Target, a DUF659 domain-containing protein: MPGSKQLSGRILNEEAEKVIEGMKPKVNNRFVTGQCDGWKNIVKSSIITSTINVEHIPYLLNTCNISDKPKMAKNLLEIVLGEIKYATEVLKVKIVAWCTDVGGDSAKMRWLLVQKFPHLIVVDCWAHQVNLISKY

Starting design, a helical minibinder of 94 residues: DMLARVLVLIIHRLGNPPSLSAMSPRDQRNFLRGSSKIIRRLSATGRLSPAEQRRAIRIIRRGLAILKRSPSKKVRKAFRRGDREVERLLRRYQ

Co-folded model of the target and the binder:
């Protein structure tokens, strides 16, 4: 893959766009549950992965590298809000509930999220220890 | 209304591929059959009847019991925490 550095960057962006465009008709106007979970990849980078579920089918929305950011509640909140906003505004989903455990001060972040959106059900992601990404 | 949403969230978490792959094929089929009816009901109406809520709770507890008895120590540890969190949520919203 010698020329793949340029092609990979370009292909990865185009492949991400193709995945999103293929996802939209499958999730549009559906009731979903969502999640944002933190984990570390093989090189120990801190990653947040966001997913929505439509009738037991998971759809990957994003992976964010946050290794260079403080894991304070307000920083984690901004990331999670961005994912929720993307799901509702771009993918046009109807959110039933959201679970999140992104490490750091996640309990405070969940509390802040509920204060901003009192009707949003926000819970701890107790099953994230199972490798969710490799199984999708 | 809030209980119904919490129950469907838990069902979706138990029904994701990592959790399902930790169940036997028979247990997967039983879980998916029971839970799909609940999910479709919430998706169609935004609500679950009290009977549907009780059925959802039974489905969740059965799924957790299966996962807590998995041959895998890693799976058992992960879902012991899940059992505690589910019961906490049920006390809060029930």

The site on the target combines strand residues, including T33, A97, C99, I121 and V123, with loops carrying R30, E55, H56, V96, H119 and W126. It offers both nonpolar surface and polar or charged groups, which the binder meets mainly with helices 1, 3 and 5. All structures and binding effects here are computed, and none is measured. Each trial makes one substitution in the baseline, meaning the best design so far.

Trial 1 is L9F, in helix 1, where the leucine rests against target T33, A97, C99 and V123. For this binder, L9F is predicted to hinder binding. The variant has no reliable placement on the target, so its contacts cannot be read. Phenylalanine is still nonpolar, which suggests that the size or shape of the ring is the difficulty. L9 stays.

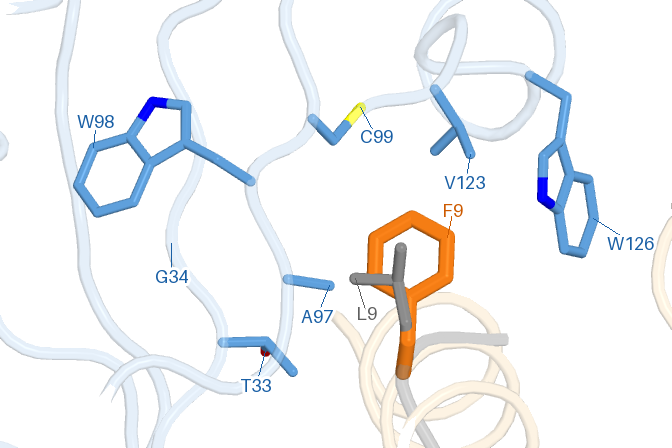
L9F near target T33, A97, C99 and V123, with the old side chain in gray, the new one in orange and target residues in blue. Dashes in these pictures mark polar contacts in a single prediction; only those that persist from model to model count as bonds in the text.

Trial 2, R5L, changes a helix 1 arginine that lies against target V96 and I121 and hydrogen bonds to the backbone of H119. Binding-wise, the R5L variant is modelled as impaired, and it is set aside. Its bound arrangement is uncertain. Leucine could supply nonpolar contact, but its side chain cannot donate a hydrogen bond, which may account for the loss.

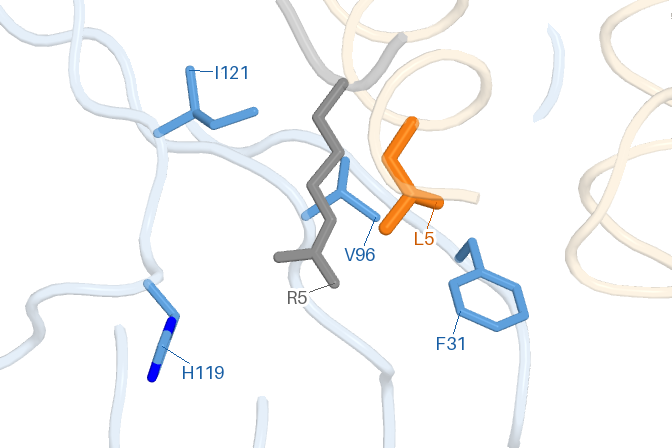
R5L beside target V96, H119 and I121.

Trial 3 makes A44R in helix 3, at an alanine with no consistent target contact. In this model, A44R appears to leave the binder better at binding the target, and it enters the baseline. R44 itself sits near the like charge of target R30, which does not explain a gain. The benefit may be indirect: binder S43 now hydrogen bonds to target R30 and F31, and binder R40 meets target E55. An unfavorable approach of binder E85 to target D124 also disappears, though so do the contacts of binder P17 and L64.

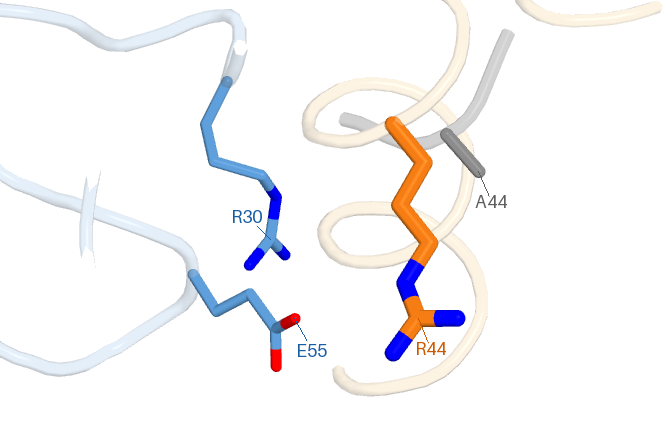
A44R with target R30 and E55, the old binder overlaid on the new pose.

Trial 4 is L9S, replacing the leucine that in this baseline touches target T33, A97 and V123. L9S is predicted to weaken binding to the target greatly, and it is dropped. No dependable complex emerges. A small, polar serine would probably leave this largely nonpolar strand surface poorly covered.

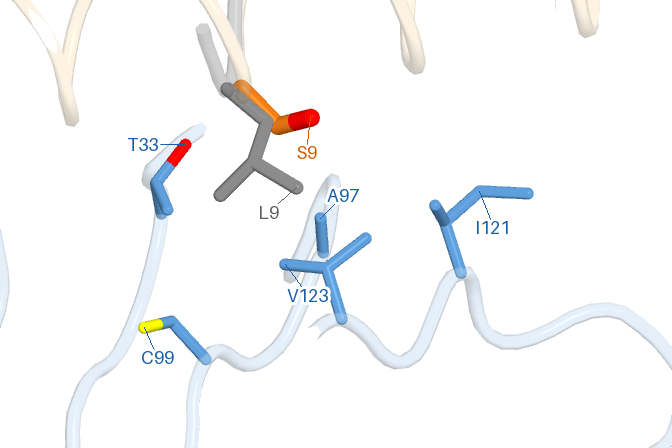
L9S among target T33, A97, C99, I121 and V123.

Trial 5 makes R81Q in helix 5. The arginine forms salt bridges with target D101 and D124 in the starting design, but only grazes Q129 in the current baseline. Predicted affinity after R81Q stands below that of the baseline, so R81 is kept. Glutamine grazes Q129 too, while a salt bridge from binder R40 to target E55 is lost elsewhere. The local contacts do not explain the decline.

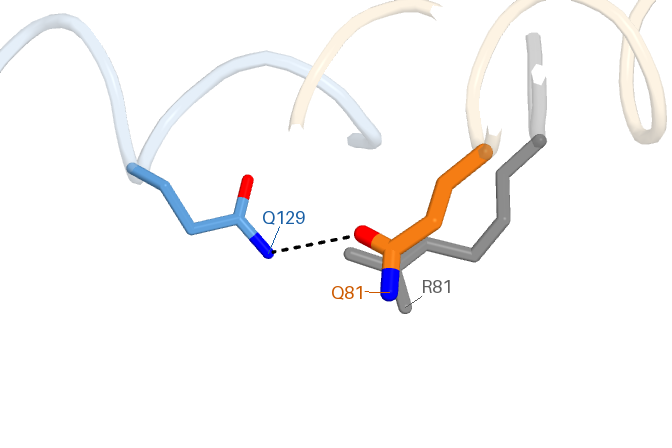
R81Q next to target Q129.

Trial 6, S43D, alters the helix 3 serine that hydrogen bonds to target R30 and, backbone to backbone, to target F31. For this binder, S43D is expected to hinder binding severely, and the serine remains. Aspartate might seem a natural partner for R30, yet the variant cannot be placed with confidence. Perhaps a larger, charged group does not fit where the backbones come so close.

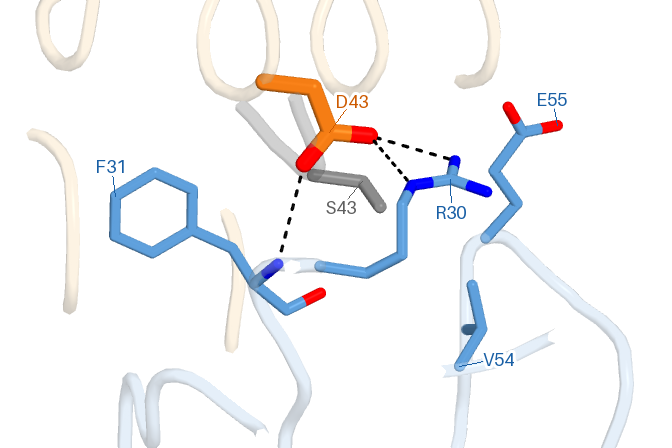
S43D with target R30, F31, V54 and E55.

Trial 7 is S35A, at another helix 3 serine, this one hydrogen bonded to target H56. In predicted binding, the S35A variant is heavily impaired, and it is not kept. Its position on the target is unresolved. Since alanine differs only in lacking the hydroxyl, the bond to H56 likely helps hold this helix in place.

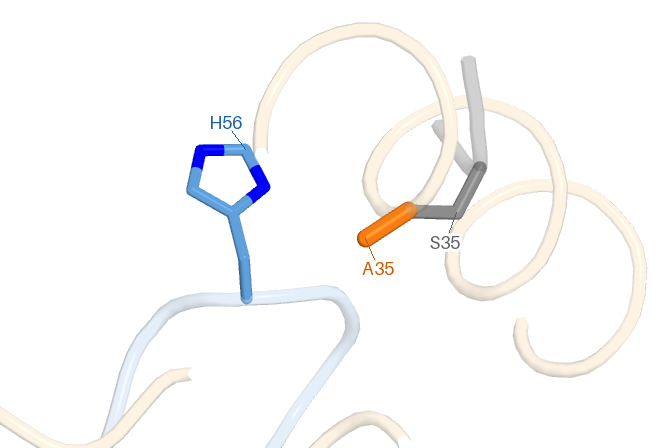
S35A beside target H56.

Trial 8, L9R, exchanges the leucine over target T33, A97 and V123 for arginine. In this model, L9R appears to leave the binder far worse at binding the target. There is no trustworthy pose, but burying a charge here would plausibly be costly. Leucine stays, ranking above aromatic, small polar and charged alternatives, probably because both fit and nonpolar character matter.

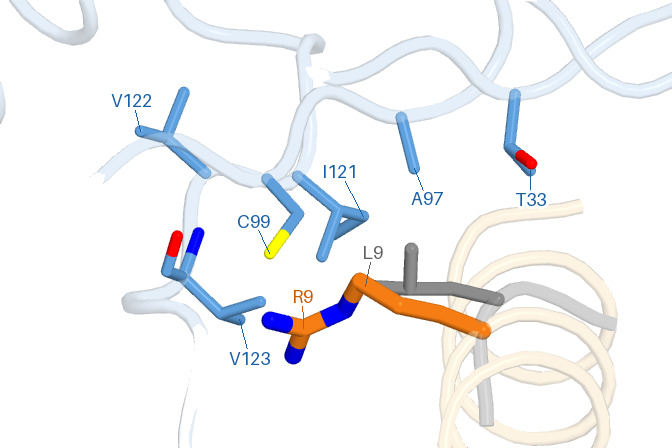
L9R overlaid on the earlier design's pose, with target T33, A97, C99 and V123.

Trial 9 makes I39R in helix 3, where the isoleucine leans on target E55. I39R weakens computed binding to the target, and the baseline holds. R39 touches E55 and H56 but forms no salt bridge. Binder R13 and N16 pick up contacts, while binder L32 and S35 lose target H56 and binder R40 loses its salt bridge to E55. The disturbance along helix 3 seems to outweigh the additions.

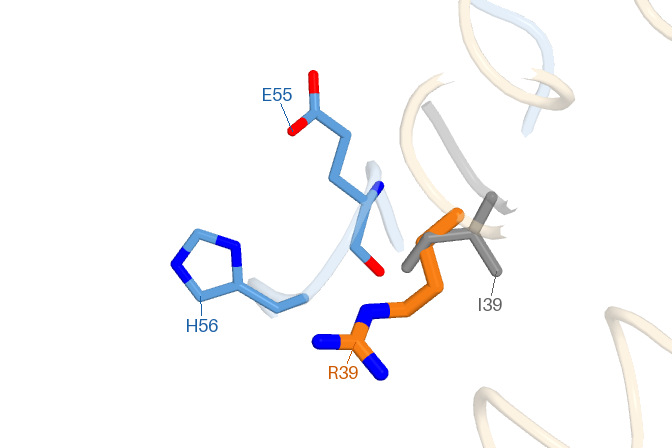
I39R with target E55 and H56.

Trial 10, I39K, puts lysine in place of the same isoleucine against target E55. Modelled affinity after I39K stands far below that of the baseline, so I39 is retained. No convincing bound arrangement is found. Neither positive residue improves on isoleucine despite the nearby glutamate, suggesting that this position needs compact nonpolar packing more than a complementary charge.

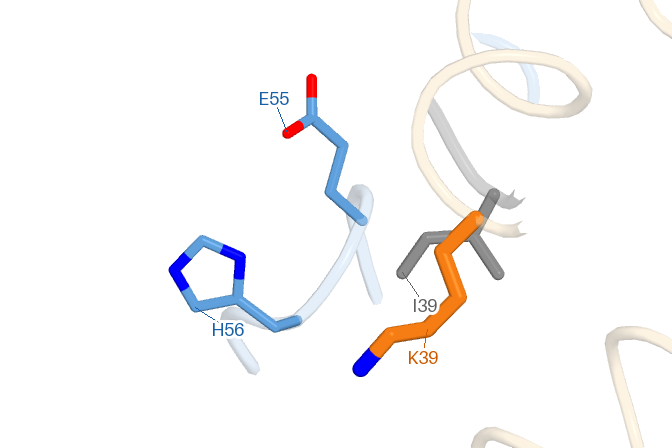
I39K with target E55 and H56.

Trial 11 is I10G, at a helix 1 isoleucine that makes no lasting contact with the target. For this binder, I10G is predicted to help binding greatly, and it joins A44R in the baseline. Glycine makes no steady contact either, but the pose shifts. Binder V8 reaches target V96, binder H12 reaches target V32, and the hydrogen bond from binder R5 moves from the backbone of target H119 to that of I95. Binder V6 and E85 part from target I121 and W126, respectively. Removing bulk may let the helices settle more favorably, enough to offset glycine's usual cost in a helix.

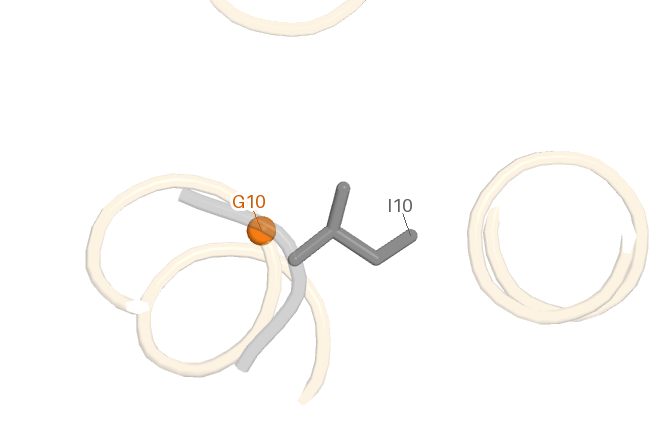
I10G, with no target residue near enough to be drawn.

Trial 12, R13Q, changes a helix 1 arginine that now lies against target W126. Binding-wise, the R13Q variant is predicted to be improved, and it becomes the baseline. Q13 keeps that contact, adds target C99 and hydrogen bonds to the W126 backbone. Binder M2 gains target H119, and binder R5 bonds to the H119 backbone again and touches I121. Binder L9 loses target T33, and binder R81 no longer packs against target D124. The shorter, neutral amide probably fits better where the strands meet the W126 loop.

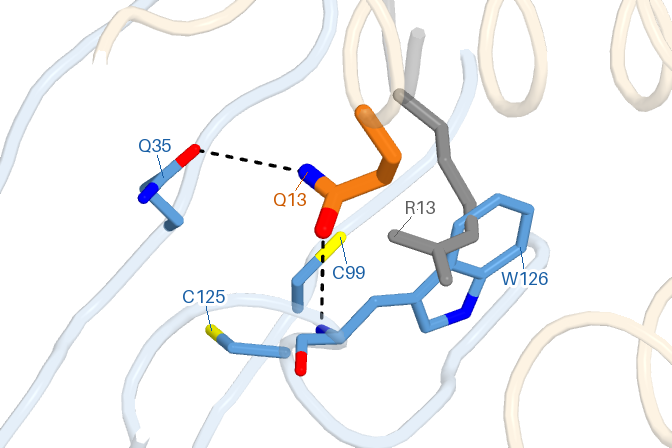
R13Q among target Q35, C99, C125 and W126.

Trial 13 is R5E, reversing the charge of a residue that touches target V96, H119 and I121 and bonds to the H119 backbone. In this model, R5E appears to leave the binder worse at binding the target, and it is discarded. E5 keeps only V96, and binder M2, V6 and S43 also lose contacts. Like leucine, glutamate has no side-chain donor for a backbone carbonyl, a plausible common cause of both results.

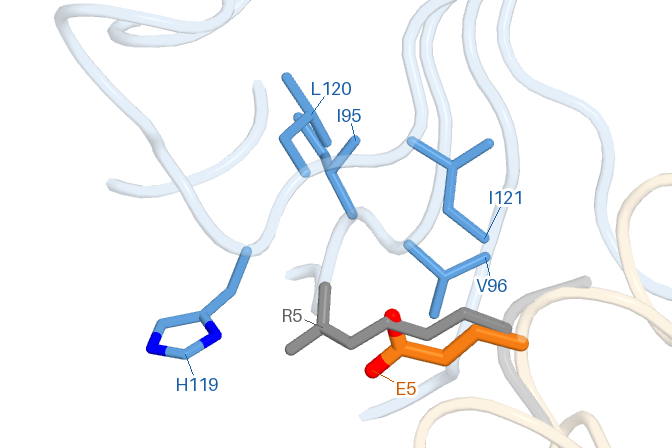
R5E near target I95, V96, H119 and I121.

Trial 14 makes M2I near the start of helix 1, where methionine covers target H119 and I121. M2I is expected to weaken binding to the target, so M2 stays. Isoleucine only brushes I121, and binder V6 also loses its contact there. The shorter, branched side chain probably lacks methionine's reach and flexibility.

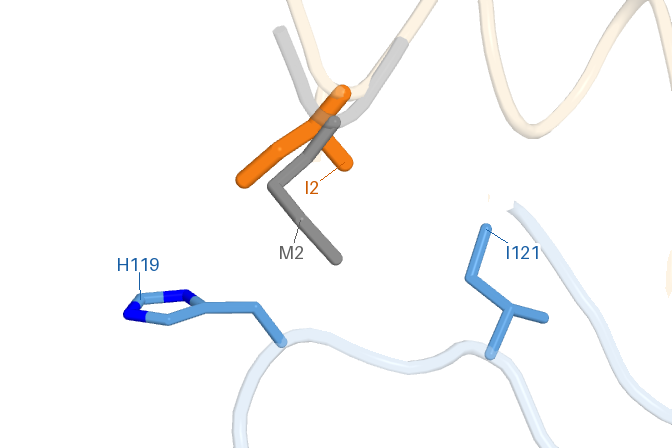
M2I beside target H119 and I121.

Trial 15, R5K, again replaces the arginine that spans target V96, H119 and I121. Predicted affinity after R5K stands about level with that of the baseline, which keeps R5. Lysine preserves the packing against V96 and I121 and the hydrogen bond to the H119 backbone, while binder N16 gains a bond to target Q35. Together with R5L and R5E, this suggests that a long, positively charged donor is what counts, and that either basic residue can serve.

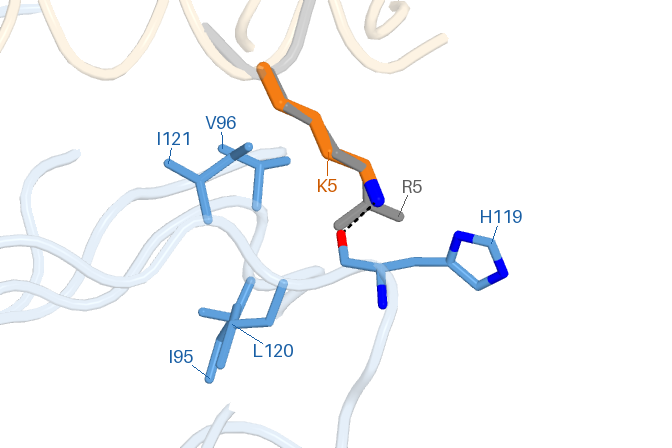
R5K near target I95, V96, H119 and I121.

Trial 16 is F79L, in helix 5, where the ring sits against target W126 and A127. For this binder, F79L is predicted to hinder binding greatly, and F79 is kept. Leucine touches target V130 instead, while binder Q13 loses target C99 and binder V75 loses V130. Nonpolar character alone seems insufficient, and the broad aromatic ring may be needed to engage the tryptophan.

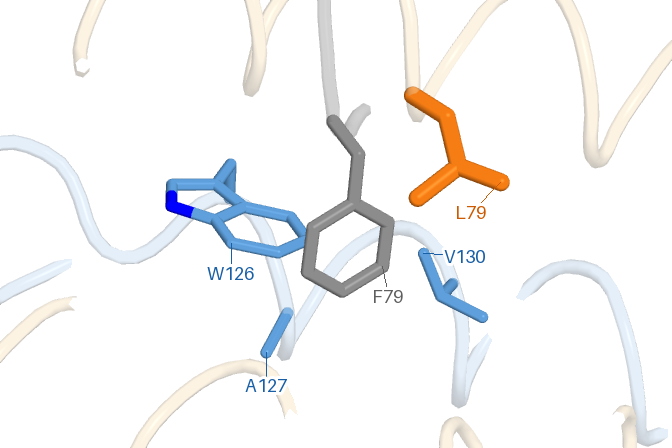
F79L with target W126, A127 and V130.

The best design overall carries I10G, R13Q and A44R. Its predicted binding is far better than that of the starting design, and its interface is modelled with confidence.

Final sequence: DMLARVLVLGIHQLGNPPSLSAMSPRDQRNFLRGSSKIIRRLSRTGRLSPAEQRRAIRIIRRGLAILKRSPSKKVRKAFRRGDREVERLLRRYQ

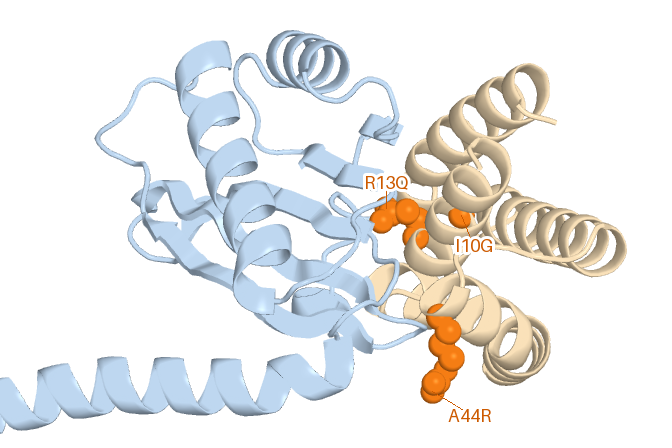
The whole final complex, with the target in pale blue, the binder in pale orange and side chains that differ from the start as orange spheres.

The predictions favor a binder whose helix 1 fits closely over the target's strands and neighboring loops. That means flexible methionine at position 2, arginine or lysine at 5 to reach the backbone of target H119, and leucine at 9 against target A97 and V123. Glutamine is preferred to arginine at 13, beside target C99 and W126. Glycine is strongly preferred to isoleucine at 10, apparently through its effect on the pose.

On helix 3, the predictions favor serines at 35 and 43, for hydrogen bonds to target H56 and R30, and nonpolar isoleucine at 39. Arginine is preferred to alanine at 44, probably for indirect reasons. On helix 5, they favor an aromatic ring at 79 against target W126, and arginine over glutamine at 81, which pairs with target D124 in the final model.

They disfavor a ring, a small polar group or a positive charge at binder position 9, loss of the donor at 5 or the hydroxyl at 35, and even the mild-looking nonpolar exchanges M2I and F79L. An opposite charge nearby on the target is not reason enough to add a charged residue: at binder positions 39 and 43, the uncharged side chains give the better predicted binding.